User: Which surface of the protein-export chaperone SecB, from Verrucomicrobiales, does this minibinder cover?

Target: MKLSPIQLLDYHVTSLTVEASVSFQCDKPMDLDPADLHVSASVRLLNDGDDPRWAVTLSLRHEPVEGKNIPYRLVIELVGLVSTVMKKINDGVKHAVEVNGPSMLFGAAREILREATARGPHGSIIIPSASFFTSPPVVEVSEEKAPQISAEKKKRQRPME

Starting binder: MDELLERHARKMRAEGMPVEDESRFEEGRGYKLRMRVLFPLEDEEALRRLAERMMERVRRARQ

Backbone model:
Amino acid sequence: MKLSPIQLLDYHVTSLTVEASVSFQCDKPMDLDPADLHVSASVRLLNDGDDPRWAVTLSLRHEPVEGKNIPYRLVIELVGLVSTVMKKINDGVKHAVEVNGPSMLFGAAREILREATARGPHGSIIIPSASFFTSPPVVEVSEEKAPQISAEKKKRQRPME
Amino acid sequence: MDELLERHARKMRAEGMPVEDESRFEEGRGYKLRMRVLFPLEDEEALRRLAERMMERVRRARQ
């Protein structure tokens, strides 16, 4: 087993709402449709030195939808600190952070929400999985801080990549 | 229950962030947990300061 070149060093919950729906009908199936899960994230490079660090944010919402039997209103936002062991920041590294950073935070969010709902009146839930791998992900987020640092110049020499 | 909320709120307050929290648990009636930072984290300066404090904690935890 090799260590991942991308590590979640720590994270914080910056917003959390778990509220049981008073209109939930316990004698009907729960609706936990992935289509009702709204996820966004951002990735920002904090420094471009020999030990690059990234701020990753994740916002996740699963809220009641008219006509569906949804047990909880769920909102969670997290900020994570991510490091890369690679010295050069190139498009491959940036893409890897954009995929893996939010994915690691999503795992934390899912478990926090599971823990928060475990004592709720409608029982514990596990929010549906999301993939950050195949889309240009949450990159719509500001590229403003991302990465030009290594990319914009040395593309002609990706020597060690 | 409120231990989960307190744990995360305490961590944020330790980073110097004002946090508003509330929990309501009424058996037979309602269940709500809520915590949020009182100013937006999309502020790049605030995000950078938070990240720097997080890094310092990580460093100390490893010695």
């Amino acid at each position: 087993m090799k260590l991942s070149p991308i590590q979640l060093l720590d994270y914080h919950v910056t917003s959390l709402t778990v509220e049981a729906s008073v209109s939930f009908q316990c004698d009907k199936p729960m609706d936990l449709d992935p289509a009702d899960l709204h996820v966004s994230a951002s990735v920002r490079l904090l420094n471009d030195g020999d030990d690059p660090r990234w701020a990753v944010t994740l916002s996740l919402r699963h809220e009641p939808v008219e006509g569906k039997n949804i047990p909880y209103r769920l909102v969670i936002e997290l900020v994570g600190l991510v490091s890369t062991v690679m010295k050069k920041i190139n498009d491959g590294v940036k893409h890897a952070v954009e995929v893996n950073g939010p994915s690691m935070l999503f795992g934390a969010a899912r478990e926090i929400l599971r823990e928060a709902t475990a004592r709720g009146p409608h029982g514990s839930i596990i929010i549906p999985s999301a993939s950050f791998f195949t889309s240009p992900p949450v990159v719509e987020v500001s590229e403003e801080k991302a990465p030009q640092i290594s990319a914009e110049k040395k593309k002609r020499q990706r020597p060690m990549e | 229950m409120d231990e989960l909320l307190e744990r995360h709120a305490r961590k944020m307050r330790a980073e110097g962030m004002p946090v508003e929290d509330e929990s309501r648990f009424e058996e037979g009636r309602g269940y709500k947990l809520r915590m949020r930072v009182l100013f937006p984290l999309e502020d790049e300066e605030a995000l950078r300061r938070l990240a720097e404090r997080m890094m310092e904690r990580v460093r100390r935890a490893r010695q």

Model: It covers a sheet edge and the surfaces on either side. The binder's second strand pairs with the target strand from T14 to A20, its first helix lies against target I112, E115 and A116, and its second helix crosses target L46, V79 and L81. All structures and outcomes here are computed predictions, plausible but untested by experiment.

User: What happens with M to I at position 12 and R to E at position 34?

Model: Binder M12, in the first helix, rests on target H12 and T14, while binder R34, in the pairing strand, grazes target L16 and T17. The variant brings a predicted gain and becomes the best design so far. Both new residues keep those contacts, and binder E44 forms a salt bridge with target R44. Neither mutation can be credited alone.

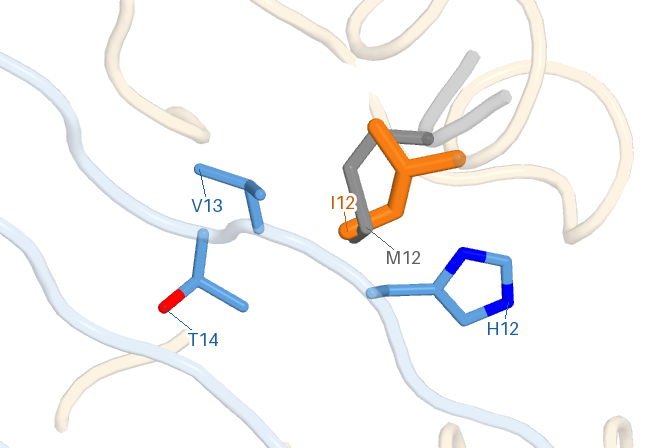
M to I at position 12 near target H12 and T14, with the old side chain gray, the new one orange and target residues blue. Only one of the repeated predictions is pictured each time, with dashes for its possible hydrogen bonds; the text goes by what most predictions agree on, which may be fewer bonds.

User: What about I to T at position 12 and M to L at position 55?

Model: Binder I12 touches target H12 and T14; binder M55, in the second helix, touches target L46, R53 and L81. The pair is predicted to be tolerated, though it is not adopted. The threonine hydrogen-bonds to the backbone of target V13, perhaps offsetting lost packing, and the leucine retains only target R53.

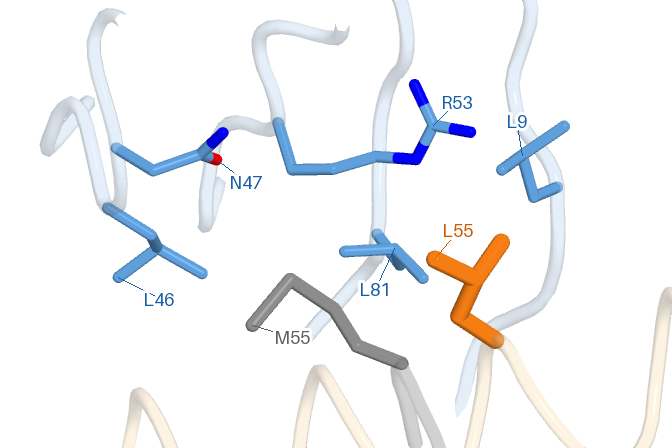
M to L at position 55, with target L46, R53 and L81.

User: And L to R at position 4 with K to D at position 32?

Model: Binder L4 lies against target E115 and A116, and binder K32 against target E19, near target R73. The predicted loss is large, so both mutations are dropped. The model cannot place the binder reliably. Arginine may suit a nonpolar contact poorly, or aspartate may repel target E19.

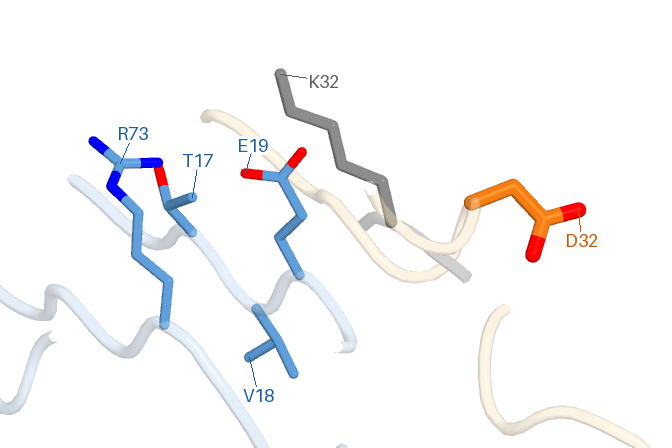
K to D at position 32, with target E19 and R73.

User: How do E to L at position 15 and L to F at position 47 fare?

Model: Binder E15 hydrogen-bonds to target H12 but sits near the similarly charged target D10. Binder L47 contacts target T57 and V79. This combination is predicted to be advantageous and is carried forward. The new leucine leans on target H12, and the phenylalanine spans target R44, A55 and V79. Less repulsion, broader coverage of the sheet, or both could explain it.

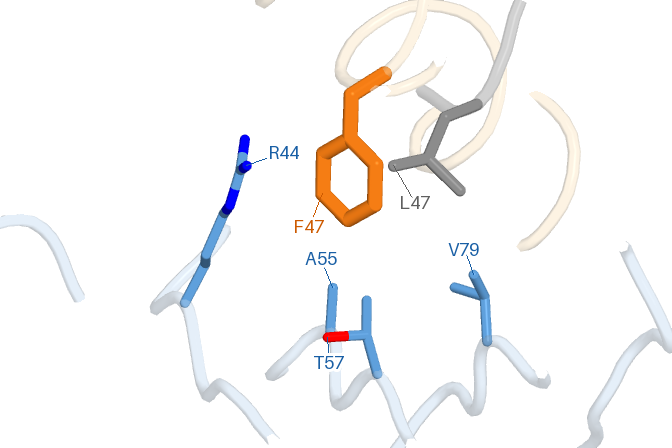
L to F at position 47, with target R44, A55, T57 and V79.

User: What of L to I at position 4, R to T at position 29 and V to L at position 58?

Model: Binder L4 meets target E115 and A116, binder R29 brushes target V22, and binder V58 meets target L9 and L81. Together the mutations give a predicted loss and are set aside. Positions 4 and 58 keep their partners, while the threonine has no stable contact. Such small differences leave the cause unclear.

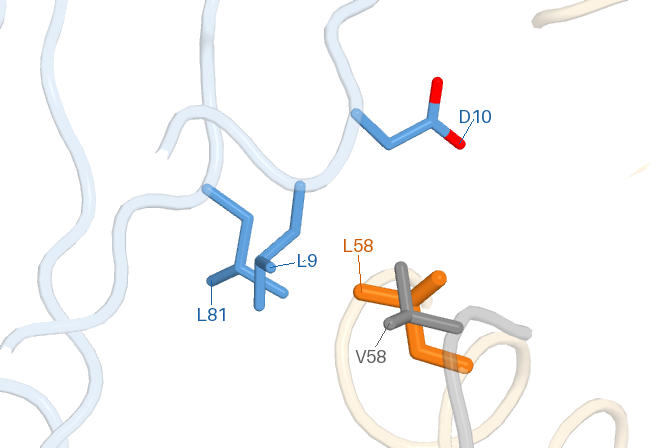
V to L at position 58, with target L9 and L81.

User: Suppose the pairing strand takes E to Y at position 34 and R to L at position 36?

Model: Binder E34 skims target L16 and T17, and binder R36 skims target T14 and S15. The variant is predicted to be damaging and is not kept. Binder Y34, L36 and L38 now form backbone hydrogen bonds with target V18, L16 and T14, the former partners of binder positions 33, 35 and 37. The strand appears to slip by one residue, perhaps because the new hydrophobic side chains compete for the inward-facing sites.

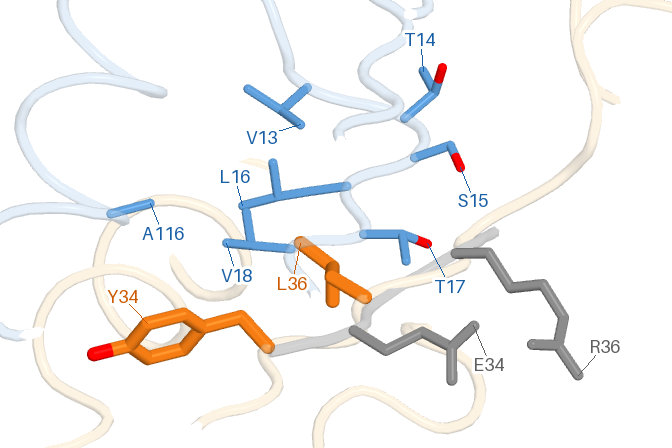
E to Y at position 34 and R to L at position 36, along target V13 to V18.

User: What about I to M at position 12, E to M at position 34 and V to H at position 37?

Model: Binder I12 contacts target H12 and T14, binder E34 lightly touches target L16 and T17, and binder V37 both pairs with and rests on target T14. A large predicted loss rules this variant out. No dependable binding arrangement emerges. The starting design docks with methionine at position 12, so suspicion falls more on the strand mutations.

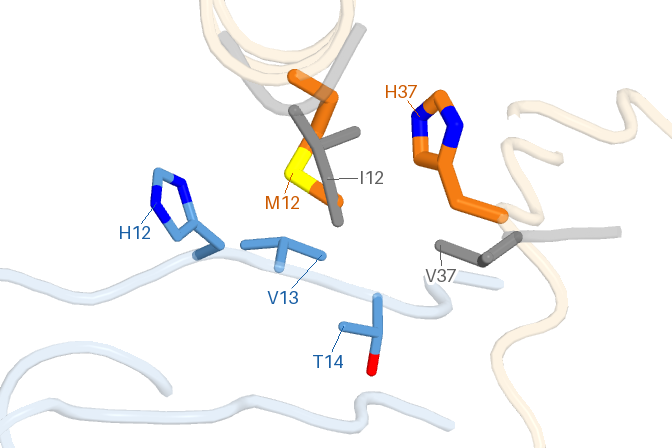
I to M at position 12 and V to H at position 37, with target H12, V13 and T14.

User: And L to W at position 5, E to T at position 34 and M to W at position 35?

Model: Binder L5 and E34 both graze target L16, the latter also target T17. Binder M35 touches target V13 and pairs with target L16. The set is predicted to be severely damaging and is discarded. Binder W35 adds packing on target L16, but binder W5 finds no lasting partner, and binder L33 loses target A116. The bulky rings may crowd the junction of helix and strand.

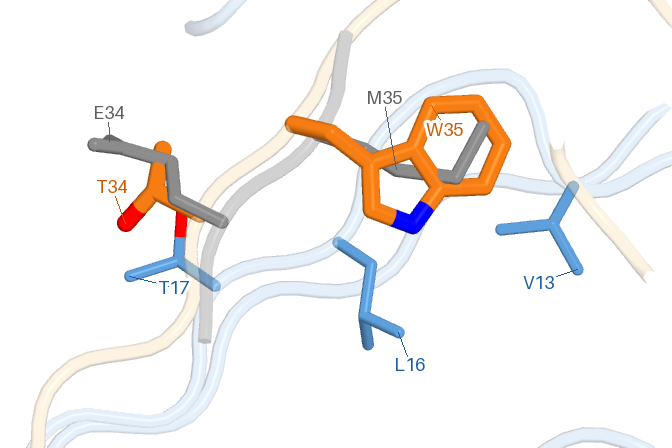
M to W at position 35 and E to T at position 34, with target V13, L16 and T17.

User: What follows from R to N at position 29 and V to A at position 58?

Model: Binder R29 brushes target V22, and binder V58 covers target L9 and L81. The predicted effect is neutral, so the best design so far stands. The asparagine rests on target V22 and hydrogen-bonds to its backbone, while the alanine hardly reaches target L81. The two effects may cancel, or both may be minor.

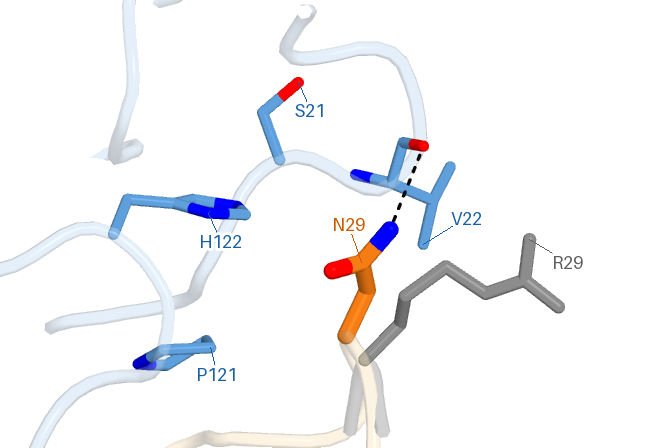
R to N at position 29, with target V22, P121 and H122.

User: How about Y to W at position 31 and F to L at position 47?

Model: Binder Y31 pairs with target A20, lies over target R119, G120 and P121, and hydrogen-bonds to the backbone of target A116. Binder F47 spans target R44, A55 and V79. No real change is predicted, and neither mutation is retained. The tryptophan loses the bond to target A116 but adds target V18 and Y72, suggesting room for a larger ring. The leucine returns to target T57 and V79.

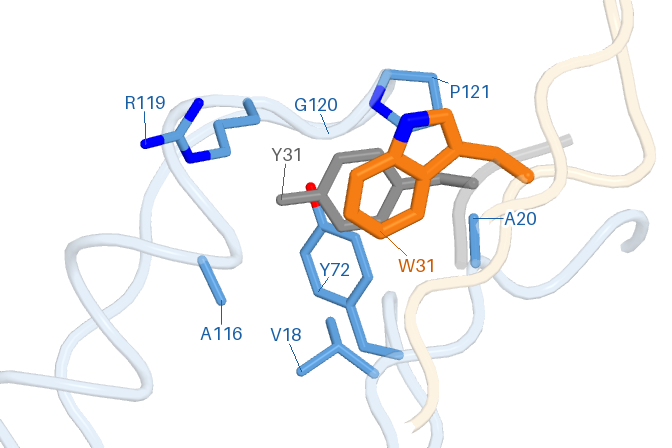
Y to W at position 31, with target V18, Y72 and R119 to P121.

User: And E to K at position 3 with M to I at position 55?

Model: Binder E3 only just reaches target R119, while binder M55 contacts target L46, R53 and L81. The pair is predicted to be tolerated, without displacing the best design so far. The lysine makes no regular contact and the isoleucine keeps all the methionine's partners, so both positions seem permissive.

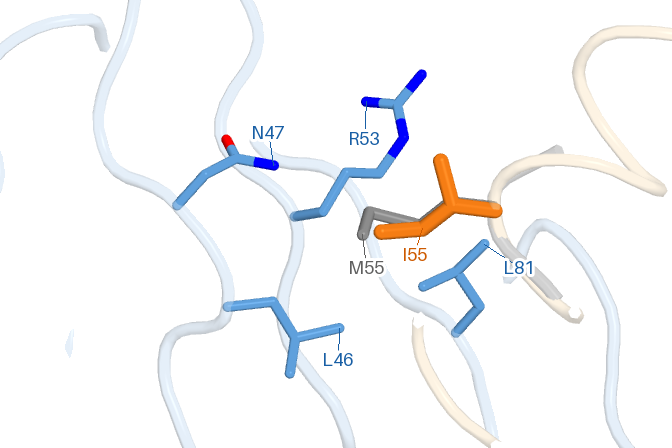
M to I at position 55, with target L46, R53 and L81.

User: What about D to L at position 21 and L to M at position 41?

Model: Binder D21, in the first strand, has no consistent target contact; binder L41, in a loop, touches target T14. The result is a predicted gain, and both mutations are kept. Neither new residue holds steadily to the target in this variant, so the contacts do not explain the result.

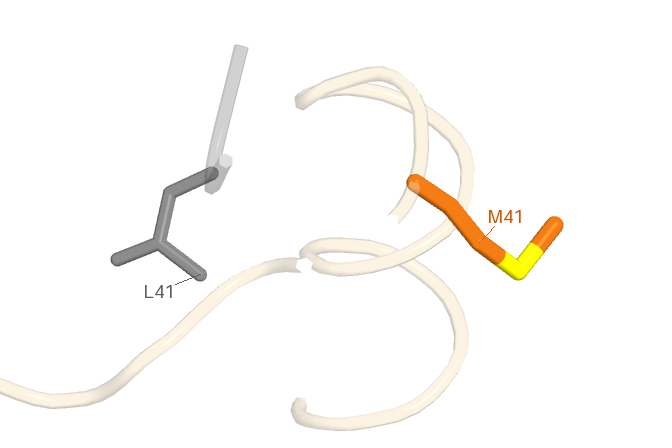
L to M at position 41, with the old binder laid onto the new pose and no target residue near enough to draw.

User: What of H to V at position 8, R to M at position 48 and V to I at position 58?

Model: Binder H8 sits against target V13 and I112, binder R48 lacks a stable partner, and binder V58 touches target L9 and L81. The trio is predicted to be highly damaging and is rejected. The binder's placement becomes uncertain. Valine, shorter than histidine and less suited to helices, may fail to bridge target V13 and I112, though its effect is not isolated.

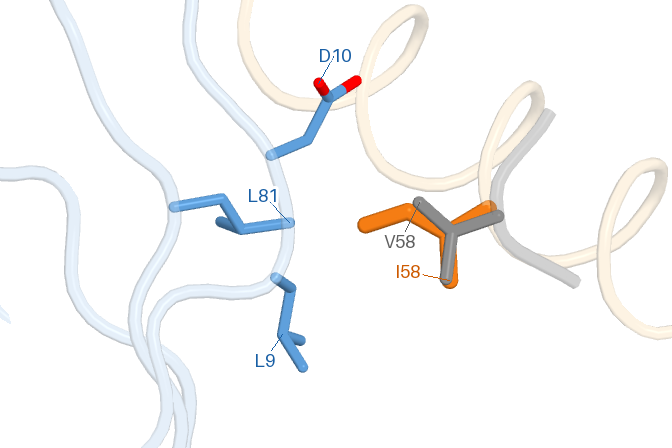
V to I at position 58, with target L9 and L81.

User: And E to Q at position 44 with R to E at position 57?

Model: Binder E44 forms a salt bridge with target R44, while binder R57 has no regular partner. The prediction is essentially unchanged, and the variant is not adopted. The glutamine merely grazes target R44 and the new glutamate stays unengaged, so the salt bridge looks dispensable.

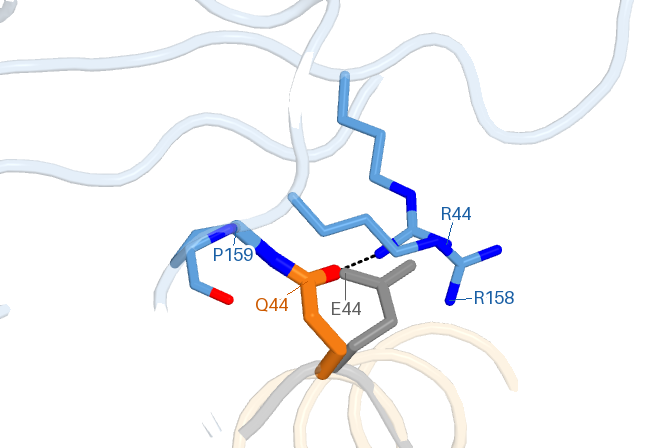
E to Q at position 44, with target R44, R158 and P159.

User: How do D to F at position 2 and L to T at position 33 fare?

Model: Binder D2 forms a salt bridge with target R119. Binder L33 pairs with target V18 and packs against target A116. There is a steep predicted loss, so neither mutation stays. The phenylalanine finds no firm partner, and the threonine keeps the pairing but loses target A116. Both contacts with the target helix vanish, plausibly loosening that side of the interface.

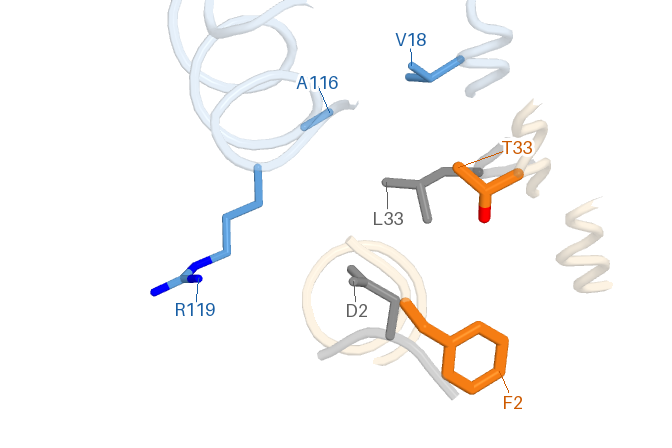
L to T at position 33 and D to F at position 2, with target V18, A116 and R119.

User: What about R to D at position 24 and F to S at position 47?

Model: Binder R24 makes a salt bridge with target E19, and binder F47 now covers target R44, A55 and T57. This variant is predicted to be damaging and is left behind. The aspartate loses the bridge, and the serine offers only a hydrogen bond to target R44. Lost charge pairing or lost hydrophobic coverage could be responsible.

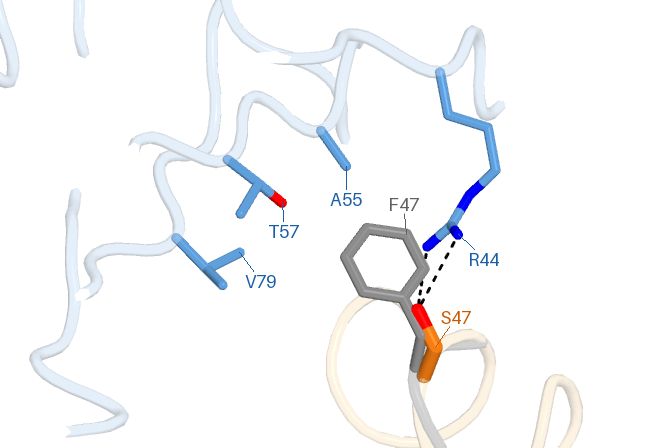
F to S at position 47, with target R44, A55, T57 and V79.

User: And M to F at position 35 with V to W at position 37?

Model: Binder M35 touches target V13 and pairs with target L16; binder V37 pairs with and leans on target T14. A predicted loss leaves the best design so far in place. The pairing survives and the phenylalanine adds packing on target L16, but binder I12 loses target H12. The larger side chains may push the first helix aside.

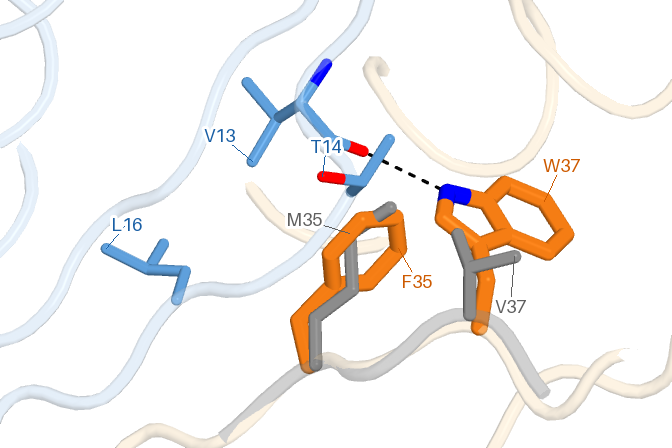
M to F at position 35 and V to W at position 37, with target V13, T14 and L16.

User: What happens with Y to F at position 31, L to V at position 38 and F to P at position 39?

Model: Binder Y31 pairs with target A20, covers target R119 to P121 and hydrogen-bonds to the backbone of target A116. Binder L38 and F39, in a loop, have no persistent target contacts. The combination is predicted to be advantageous and is adopted. The phenylalanine keeps the pairing and packing without the hydroxyl's bond, and binder R29 engages target V22, F24 and H122. The new loop residues remain unengaged, though proline might stiffen the loop; individual contributions are unresolved.

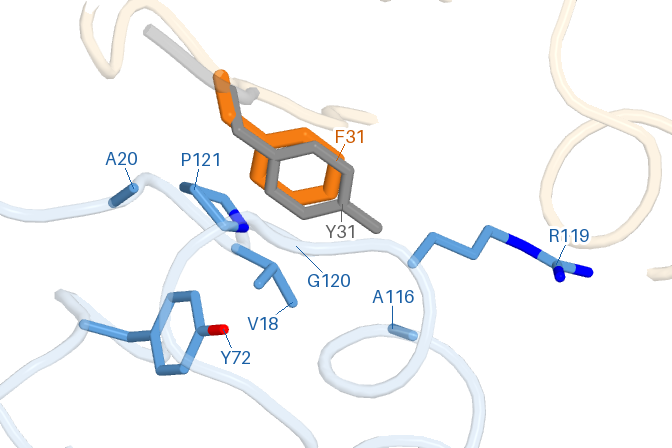
Y to F at position 31, with target A20, A116 and R119 to P121.

User: Which design is best overall, and what does this target want?

Model: That last variant is best, with a large predicted gain over the start and a confidently modelled interface.

Final binder: MDELLERHARKIRALGMPVELESRFEEGRGFKLEMRVVPPMEDEEAFRRLAERMMERVRRARQ

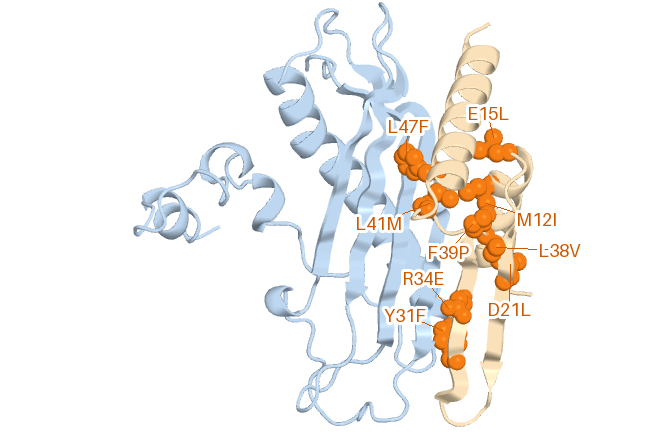
The final complex, with the target pale blue, the binder pale orange and side chains that differ from the start as orange spheres.

The predictions favor a strand whose positions 31, 33, 35 and 37 pair with target A20, V18, L16 and T14. They favor an aromatic ring at binder position 31, moderately sized hydrophobic side chains at 33, 35 and 37, and polar ones at 34 and 36.

Against the target helix, the favored design keeps binder L4 and H8, with binder D2 and R7 forming salt bridges to target R119 and E115. Binder I12 and L15 cover target H12, and binder R24 complements target E19. Across the sheet, binder F47, M54 and M55 provide hydrophobic coverage, while binder positions 44, 55 and 58 accept some substitution.

Because the mutations come in groups, the cautions are inferences. The predictions disfavor bulky rings at binder positions 35 and 37, hydrophobic residues that could shift the strand's register, acidic residues near target E19, and small polar replacements at binder positions 33 and 47.